Student: The target is the HTH-type transcriptional regulator MgrA from Brachyspira.

Target sequence: MENFIIGKLIKQLHIALENNFNKFSKKYKLTSSQMDILIFLIHNENKIVNQRDIENFLSLSNPTIAGTLLRLEKKGFIIRKISSKDKRYKEIYLTDKSRELKDIIFKYIRDNDNKMFLNMSEEEKENLKNIITKILNNIQK

Starting minibinder sequence: QEEELDASPEGFLELYLDAVLDGDKKLMKRLRKAAKKDPDLYAQTAALAADKGYDPDEFKRAMQ

Computed backbone of the complex, before any changes:
């Protein structure tokens, strides 16, 4: 009985987190998928990034990522240039429009974490991490 | 140039969300035609929308 409630709570938590991220992304005229890619690029802004790096990190199919990159470029968040090292793919660069979002994105992440873990000790957070990790390992995904 | 419609639920949902954000009525019209031609894609996309925290009923109404 109580274990069925735990599974429902996990699903409810997932949906709540996704909904908050969707609302955040919408404020900047981005889908959550577009925002996820943008966050990855901002995190890796000190490196040269190409489409395969994004595919490897996000584990998404190439057609989905290619379309999302095209839309980000059309919206002015990225520029794509043919790689001098390998003409088969393009290197991806952030624009000033994207860099203007950096502080906003970090604030969102910080505010979300503060809200999520309000009134939780460091020990409670570590225990939660371990419990979730055990559940994930049991599911074998 | 017109965008090629992605036949996967993930691609379809992405195009729908973008069309709503941009107010792209031409793309929305194309999406409605595709959804009517492919009930499985329509149903799978509605389920995916729910899993990603979007309102599936809003999607279904838009595809009418």
């Amino acid at each position: 009985m109580e274990n069925f409630i735990i599974g429902k709570l996990i699903k409810q938590l997932h949906i709540a987190l996704e909904n908050n991220f969707n609302k955040f992304s919408k404020k900047y005229k981005l889908t959550s998928s577009q925002m996820d890619i943008l966050i990855f690029l901002i995190h890796n802004e000190n490196k040269i990034v190409n489409q395969r790096d994004i595919e490897n990190f996000l584990s998404l199919s190439n057609p989905t990522i290619a379309g999302t990159l095209l839309r980000l470029e059309k919206k002015g968040f990225i520029i794509r240039k043919i790689s001098s090292k390998d003409k088969r793919y393009k290197e991806i660069y952030l624009t000033d429009k994207s860099r203007e979002l950096k502080d906003i994105i970090f604030k969102y992440i910080r505010d979300n974490d503060n809200k999520m873990f309000l009134n939780m000790s460091e020990e409670e957070k570590e225990n939660l991490k371990n419990i979730i990790t055990k559940i994930l390992n049991n599911i074998q995904k | 140039q017109e965008e090629e419609l992605d036949a996967s639920p993930e691609g379809f949902l992405e195009l729908y969300l973008d069309a709503v954000l941009d107010g792209d009525k031409k793309l929305m019209k194309r999406l409605r035609k595709a959804a009517k031609k492919d009930p499985d894609l329509y149903a799978q996309t509605a389920a995916l929308a729910a899993d990603k925290g979007y309102d599936p009923d809003e999607f279904k109404r838009a595809m009418q």

Every structure here, and every gain, loss or lack of change in binding, is computed rather than measured.

Would the binder's E10H/D51H variant be expected to bind less well than the starting design?

Tutor: No, comparable binding is expected. In helix 3, H51 keeps the backbone hydrogen bond to target H14 and also rests against it, while position 10 in helix 1 still only grazes target T64. The added contact brings no clear benefit, so neither replacement is kept.

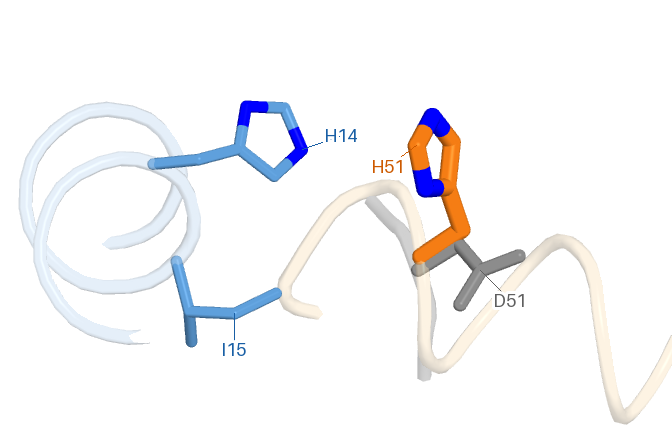
D51H beside target H14 and I15, with the old side chain gray, the new one orange and target residues blue. Dashes in these pictures mark polar contacts in a single prediction; only those that persist from model to model count as bonds in the text.

Student: How would you characterise the outcome of E14D/G53Y?

Tutor: Predicted binding is impaired. In helix 1, D14 keeps a hydrogen bond to target T31 but trades target Q34 for S33. Loop residue Y53 finds no stable contact, and its neighbours lose their backbone bonds to target H14 and N22, suggesting that tyrosine disturbs a turn suited to glycine.

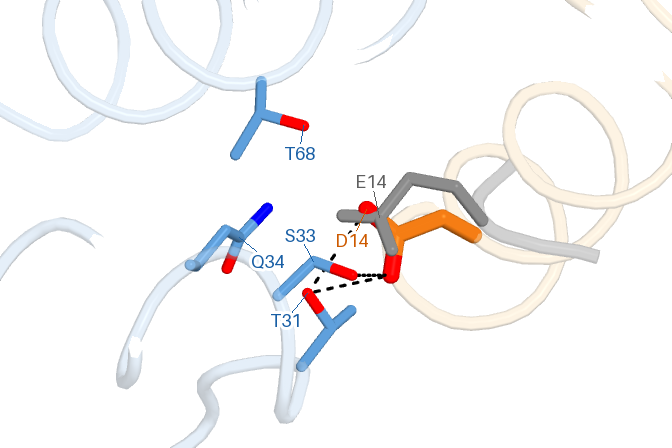
E14D with target T31, S33, Q34 and T68.

Student: What is expected from D6P/D51E?

Tutor: Decline. Proline removes a loop's faint contact with target P63 and T64, while E51 keeps the backbone bond to target H14. Binder D22 also loses its salt bridge to target R71, though the local changes don't explain why.

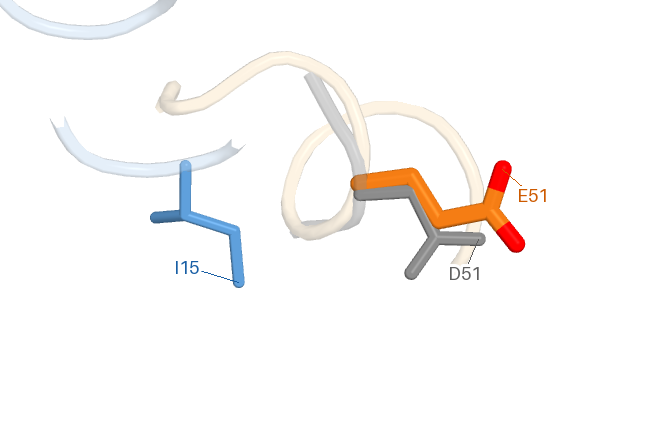
D51E beside target I15.

Student: Is weaker binding expected from E3Y/E14F?

Tutor: Yes, far weaker binding is expected, with no reliable placement on the target. E3 has no stable contact to lose, but E14 hydrogen-bonds to target T31 and Q34. Phenylalanine's ring cannot make those bonds, so it is the likelier cause.

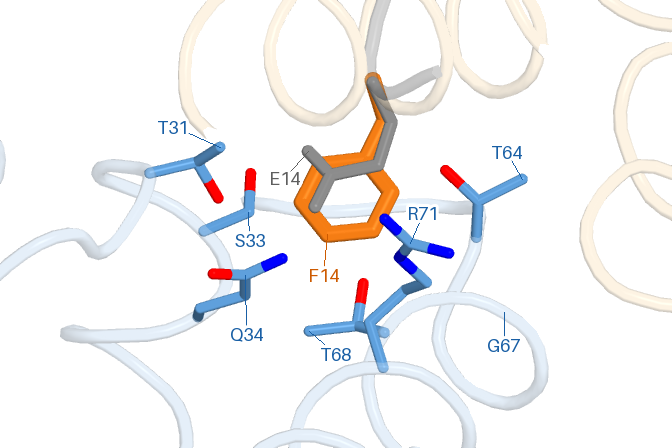
E14F among target T31, S33, Q34, T68 and R71.

Student: Characterise the outcome of E3F/L17R/D18G.

Tutor: Modelled binding is impaired. F3 gains contact with target G67, and R17 lies against target T31 as leucine does. Glycine, however, gives up D18's hydrogen bond to target Q34 and salt bridges to target R71 and K75. It may also loosen helix 1.

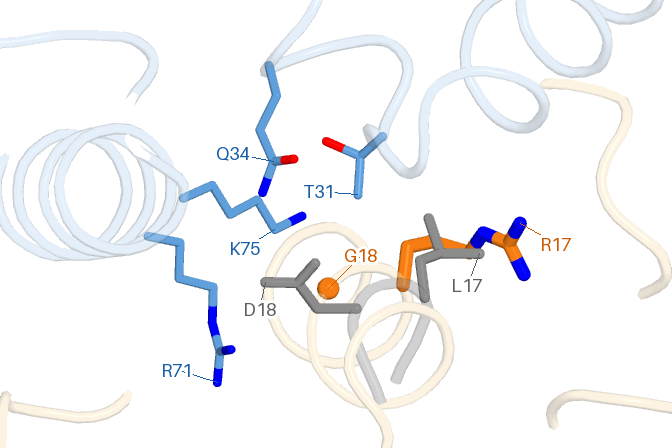
D18G and L17R with target T31, Q34, R71 and K75.

Student: Briefly, what follows from D18L/D51S/Y54F?

Tutor: A steep predicted decline, with no dependable bound structure. Leucine cannot supply D18's salt bridges, and phenylalanine lacks the hydroxyl of Y54, a loop residue that hydrogen-bonds to target N22 and S32. The three replacements' effects cannot be separated.

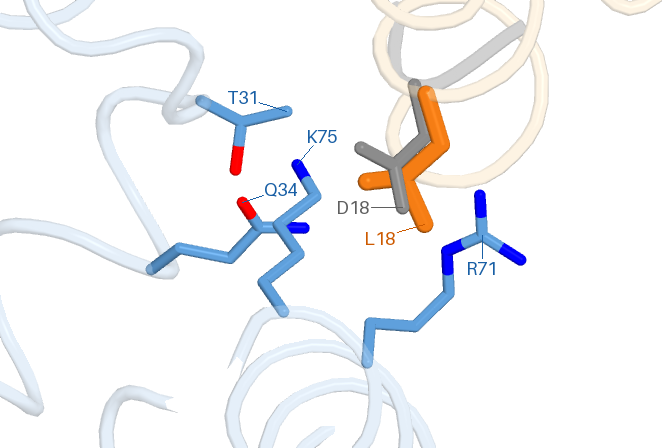
D18L, laid onto the earlier design's pose, with target T31, Q34, R71 and K75.

Student: Is D18E/L21Q predicted to bind less well than the best design so far?

Tutor: Yes, weaker binding is predicted. L21, in helix 1, nestles against target K26, K29, L30 and T31. Glutamine adds hydrogen bonds to the target's L30 backbone and K75 but covers less of that patch, which may prefer a nonpolar partner. Binder positions 18 and 22 also lose their salt bridges to target R71.

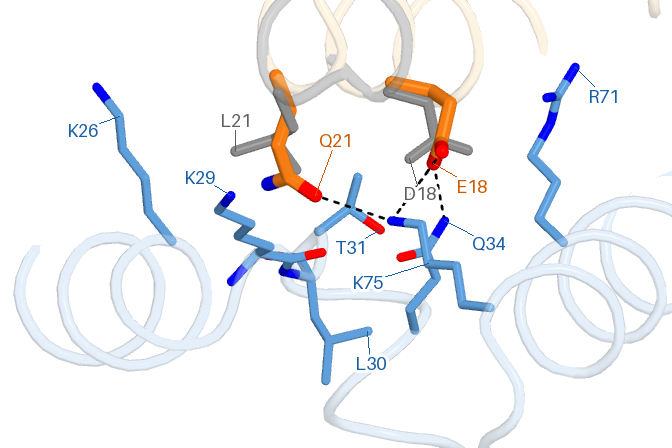
L21Q and D18E with target K26, K29, L30, T31, R71 and K75.

Student: What is the binding outcome of D18Q/D51I?

Tutor: Predicted binding is essentially unchanged. Q18 exchanges the salt bridges and the bond to target Q34 for hydrogen bonds to target T68 and R71, while I51 loses the backbone bond to target H14. New bonds from binder D6 to target S61 and T64 may help compensate.

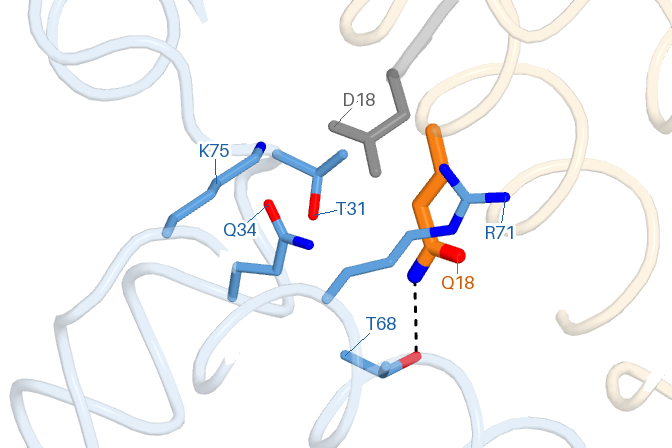
D18Q with target Q34, T68, R71 and K75.

Student: Sum up the consequence of D6R/E14Y/G53T.

Tutor: A large predicted decline, leaving the binder's position uncertain. A second aromatic replacement of E14 suggests that rings fit poorly beside target T31 and Q34, although reversing the charge at binder position 6 or losing the loop glycine could contribute.

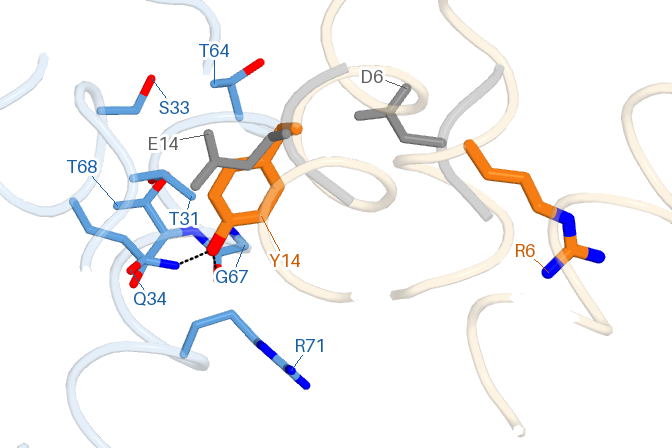
E14Y and D6R with target T31, Q34, T64 and R71.

Student: Would weaker binding be expected from D6N/E10H/L15Y?

Tutor: No, similar binding is expected. N6 loses only a marginal contact, H10 just brushes target T64, and neither leucine nor tyrosine at binder position 15 steadily engages the target. The starting design remains the best design so far.

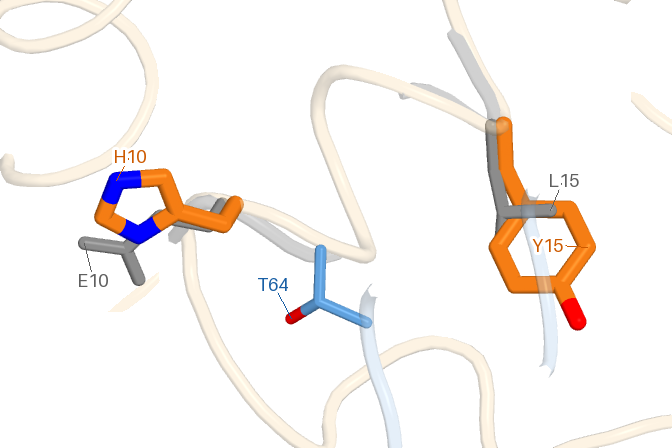
E10H and L15Y with target T64.

Student: How would you characterise D6S/D18E/K52S?

Tutor: Computed binding is about the same. The longer acid E18 preserves the bond to target Q34 and both salt bridges. S52 still bonds to target N22 through its backbone, which presumably makes lysine dispensable. Binder G53 adds backbone bonds to target N19 and N22, without evident benefit.

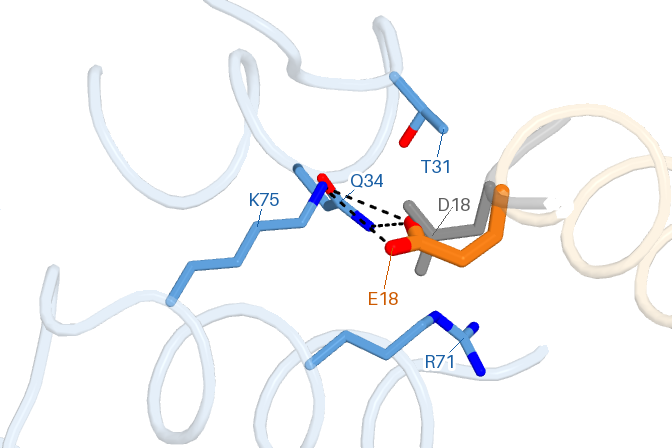
D18E with target T31, Q34, R71 and K75.

Student: In brief, what does D18S/L21K/D51E do?

Tutor: Predicted binding falls sharply, and no convincing complex emerges. Serine removes an acid facing target R71 and K75, while lysine replaces the leucine beside target K26 and K29. Both plausibly suit this positively charged surface poorly.

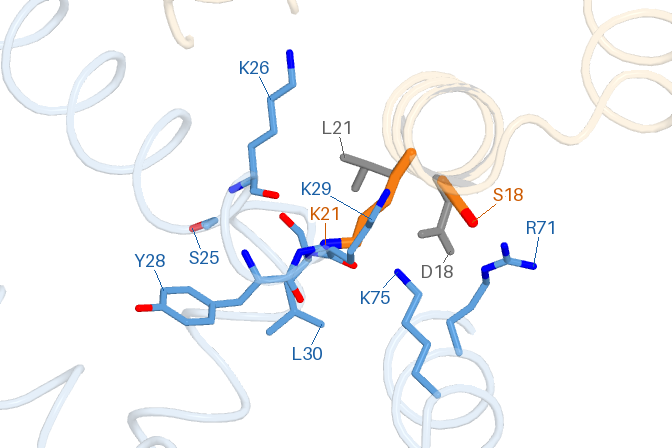
L21K and D18S, laid onto the earlier design's pose, with target K26, K29, R71 and K75.

Student: Would D18E/L21G/A50V be expected to bind less well?

Tutor: Yes, much weaker binding is expected, with no trustworthy pose. D18E is tolerated in another variant, and A50 only skims target I15. Suspicion therefore falls on L21G, which removes the side chain lying across target K29, L30 and T31, though it isn't tested alone.

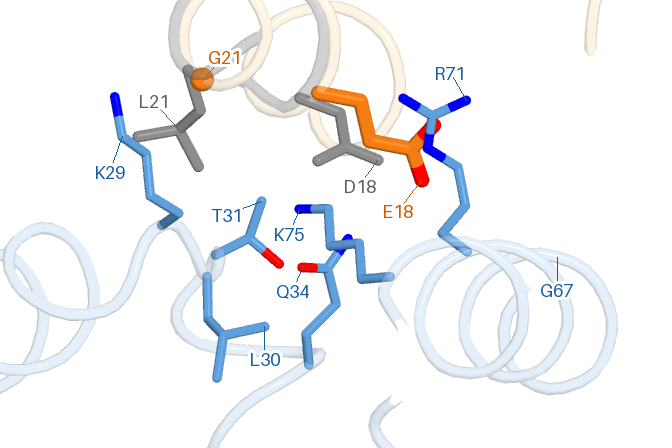
L21G and D18E, laid onto the earlier design's pose, with target K29, L30, T31 and R71.

Student: Characterise the outcome of E14D/D22E/Y54Q.

Tutor: Predicted binding improves. D14 holds target T31 but releases Q34. The longer E22 moves its salt bridge from target R71 to K75 and lies against that lysine, while Q54 retains only a light touch on target N22. Elsewhere, binder E3 meets target L70 and binder D6 bonds to target T64. No single replacement can take the credit, and all three carry forward.

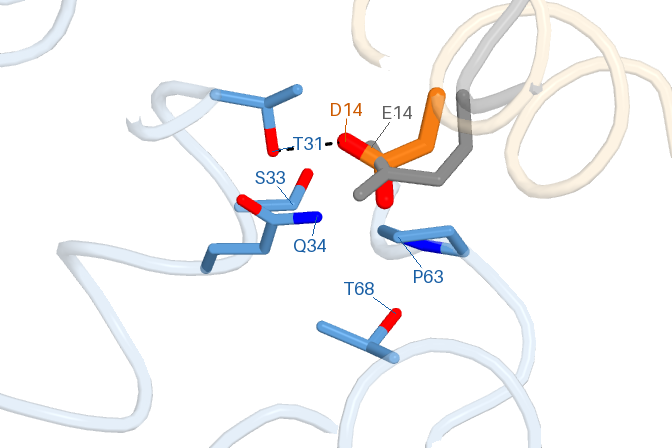
E14D with target T31, S33, Q34 and T68.

Student: What is predicted on adding E10H/L27T?

Tutor: Improvement. H10 settles against target L60, where glutamate has no stable contact, and T27 in helix 2 drops a faint contact with target R71. That arginine now pairs with binder D14 instead of D18 and touches binder L15. E10H also appears in two neutral variants, so any benefit may depend on the surrounding replacements. Both changes are kept.

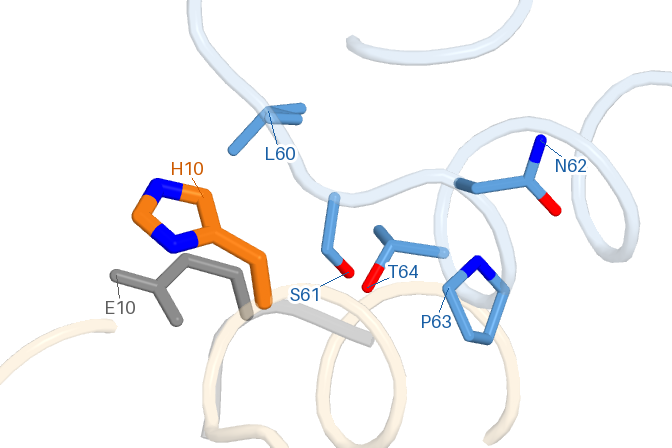
E10H with target L60, S61, N62, P63 and T64.

Student: Is F12H/L15Y/D18S expected to bind less well than the best design so far?

Tutor: Yes, far weaker binding is predicted. Position 15 shifts from target R71 to G67. S18 hydrogen-bonds to target Q34 and K75 but cannot form a salt bridge, and binder D14 loses its own to target R71. Lost charge pairing may be responsible, though H12, which makes no steady contact, could affect the fold.

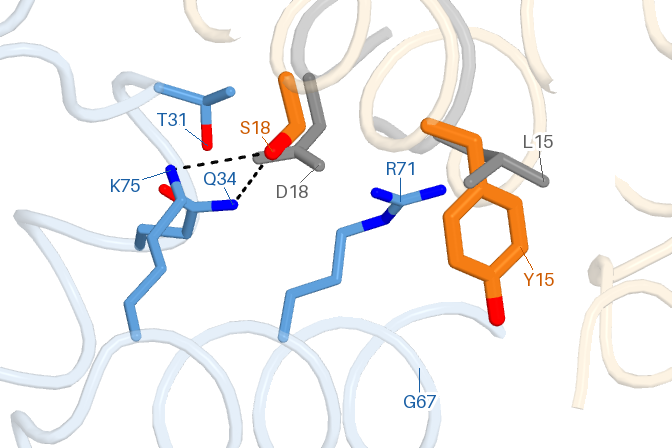
D18S and L15Y with target Q34, G67, R71 and K75.

Student: What is the outcome of Y42A/D51H/P56A?

Tutor: Modelled binding is roughly unchanged, so none is kept. Binder positions 42 and 56 have no lasting target contact before or after. H51 again leans on target H14 while keeping its backbone bond, with no apparent gain.

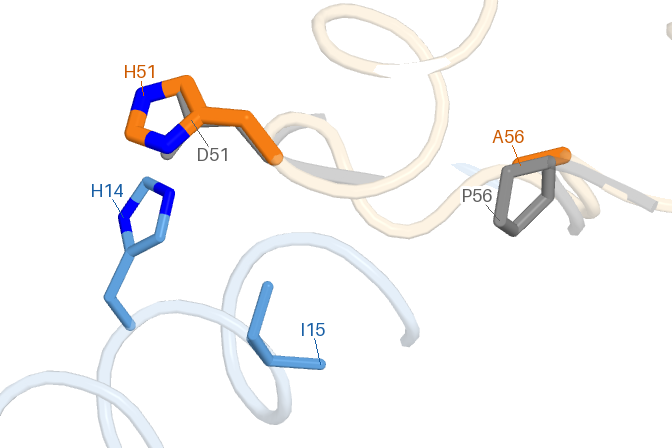
D51H and P56A with target H14 and I15.

Student: Briefly describe the consequence of D14L/L15I.

Tutor: A severe predicted decline, with no credible bound arrangement. Leucine cannot reproduce D14's hydrogen bonds to target T31 and T68 or its salt bridge to target R71. Isoleucine's branching near the backbone may also upset position 15's fit against that arginine.

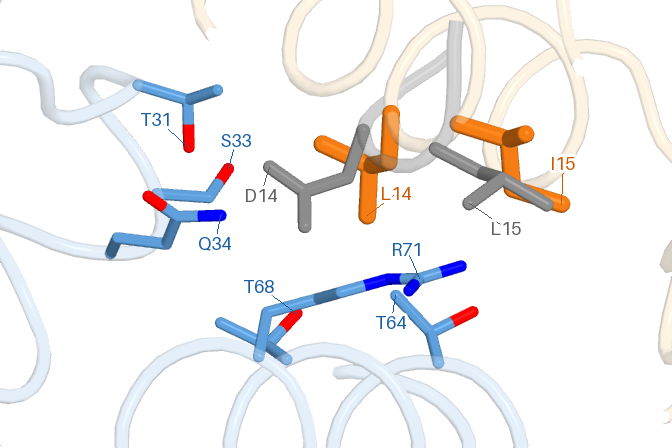
D14L and L15I with target T31, Q34, T68 and R71.

Student: Which design is best overall?

Tutor: The one carrying E10H, E14D, D22E, L27T and Y54Q. It is predicted to bind far better than the start, with a confidently modelled interface.

Final sequence: QEEELDASPHGFLDLYLDAVLEGDKKTMKRLRKAAKKDPDLYAQTAALAADKGQDPDEFKRAMQ

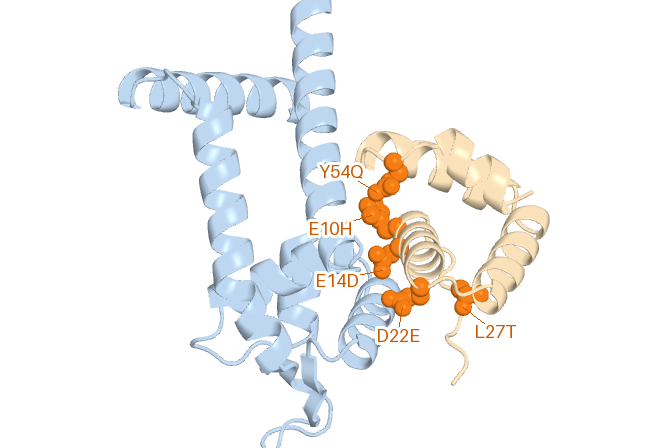
The final complex, with the target pale blue, the binder pale orange and side chains that differ from the start as orange spheres.

Student: What does this target want from a binder?

Tutor: The predictions favor an acidic face on helix 1. Binder D14, D18 and E22 together meet target R71 and K75 and hydrogen-bond to target T31, Q34 and T68. Leucines supply the packing: binder L15 on target R71, L17 on target T31, and L21 across target K29 to T31.

At the edges, binder H10 touches target L60, E3 reaches target L70 and R71, and D6 and S8 bond to target T64. Binder positions 51 to 54 hold target H14 and N22 mostly through the backbone, allowing some variety at 51 and 52, while glycine looks safest at 53.

These preferences are inferred from combined replacements. The predictions favor keeping an acid at 14, an acid or possibly glutamine at 18, and leucine at 21. They disfavor aromatic or aliphatic side chains at 14; glycine, serine or leucine at 18; and glutamine, lysine or glycine at 21.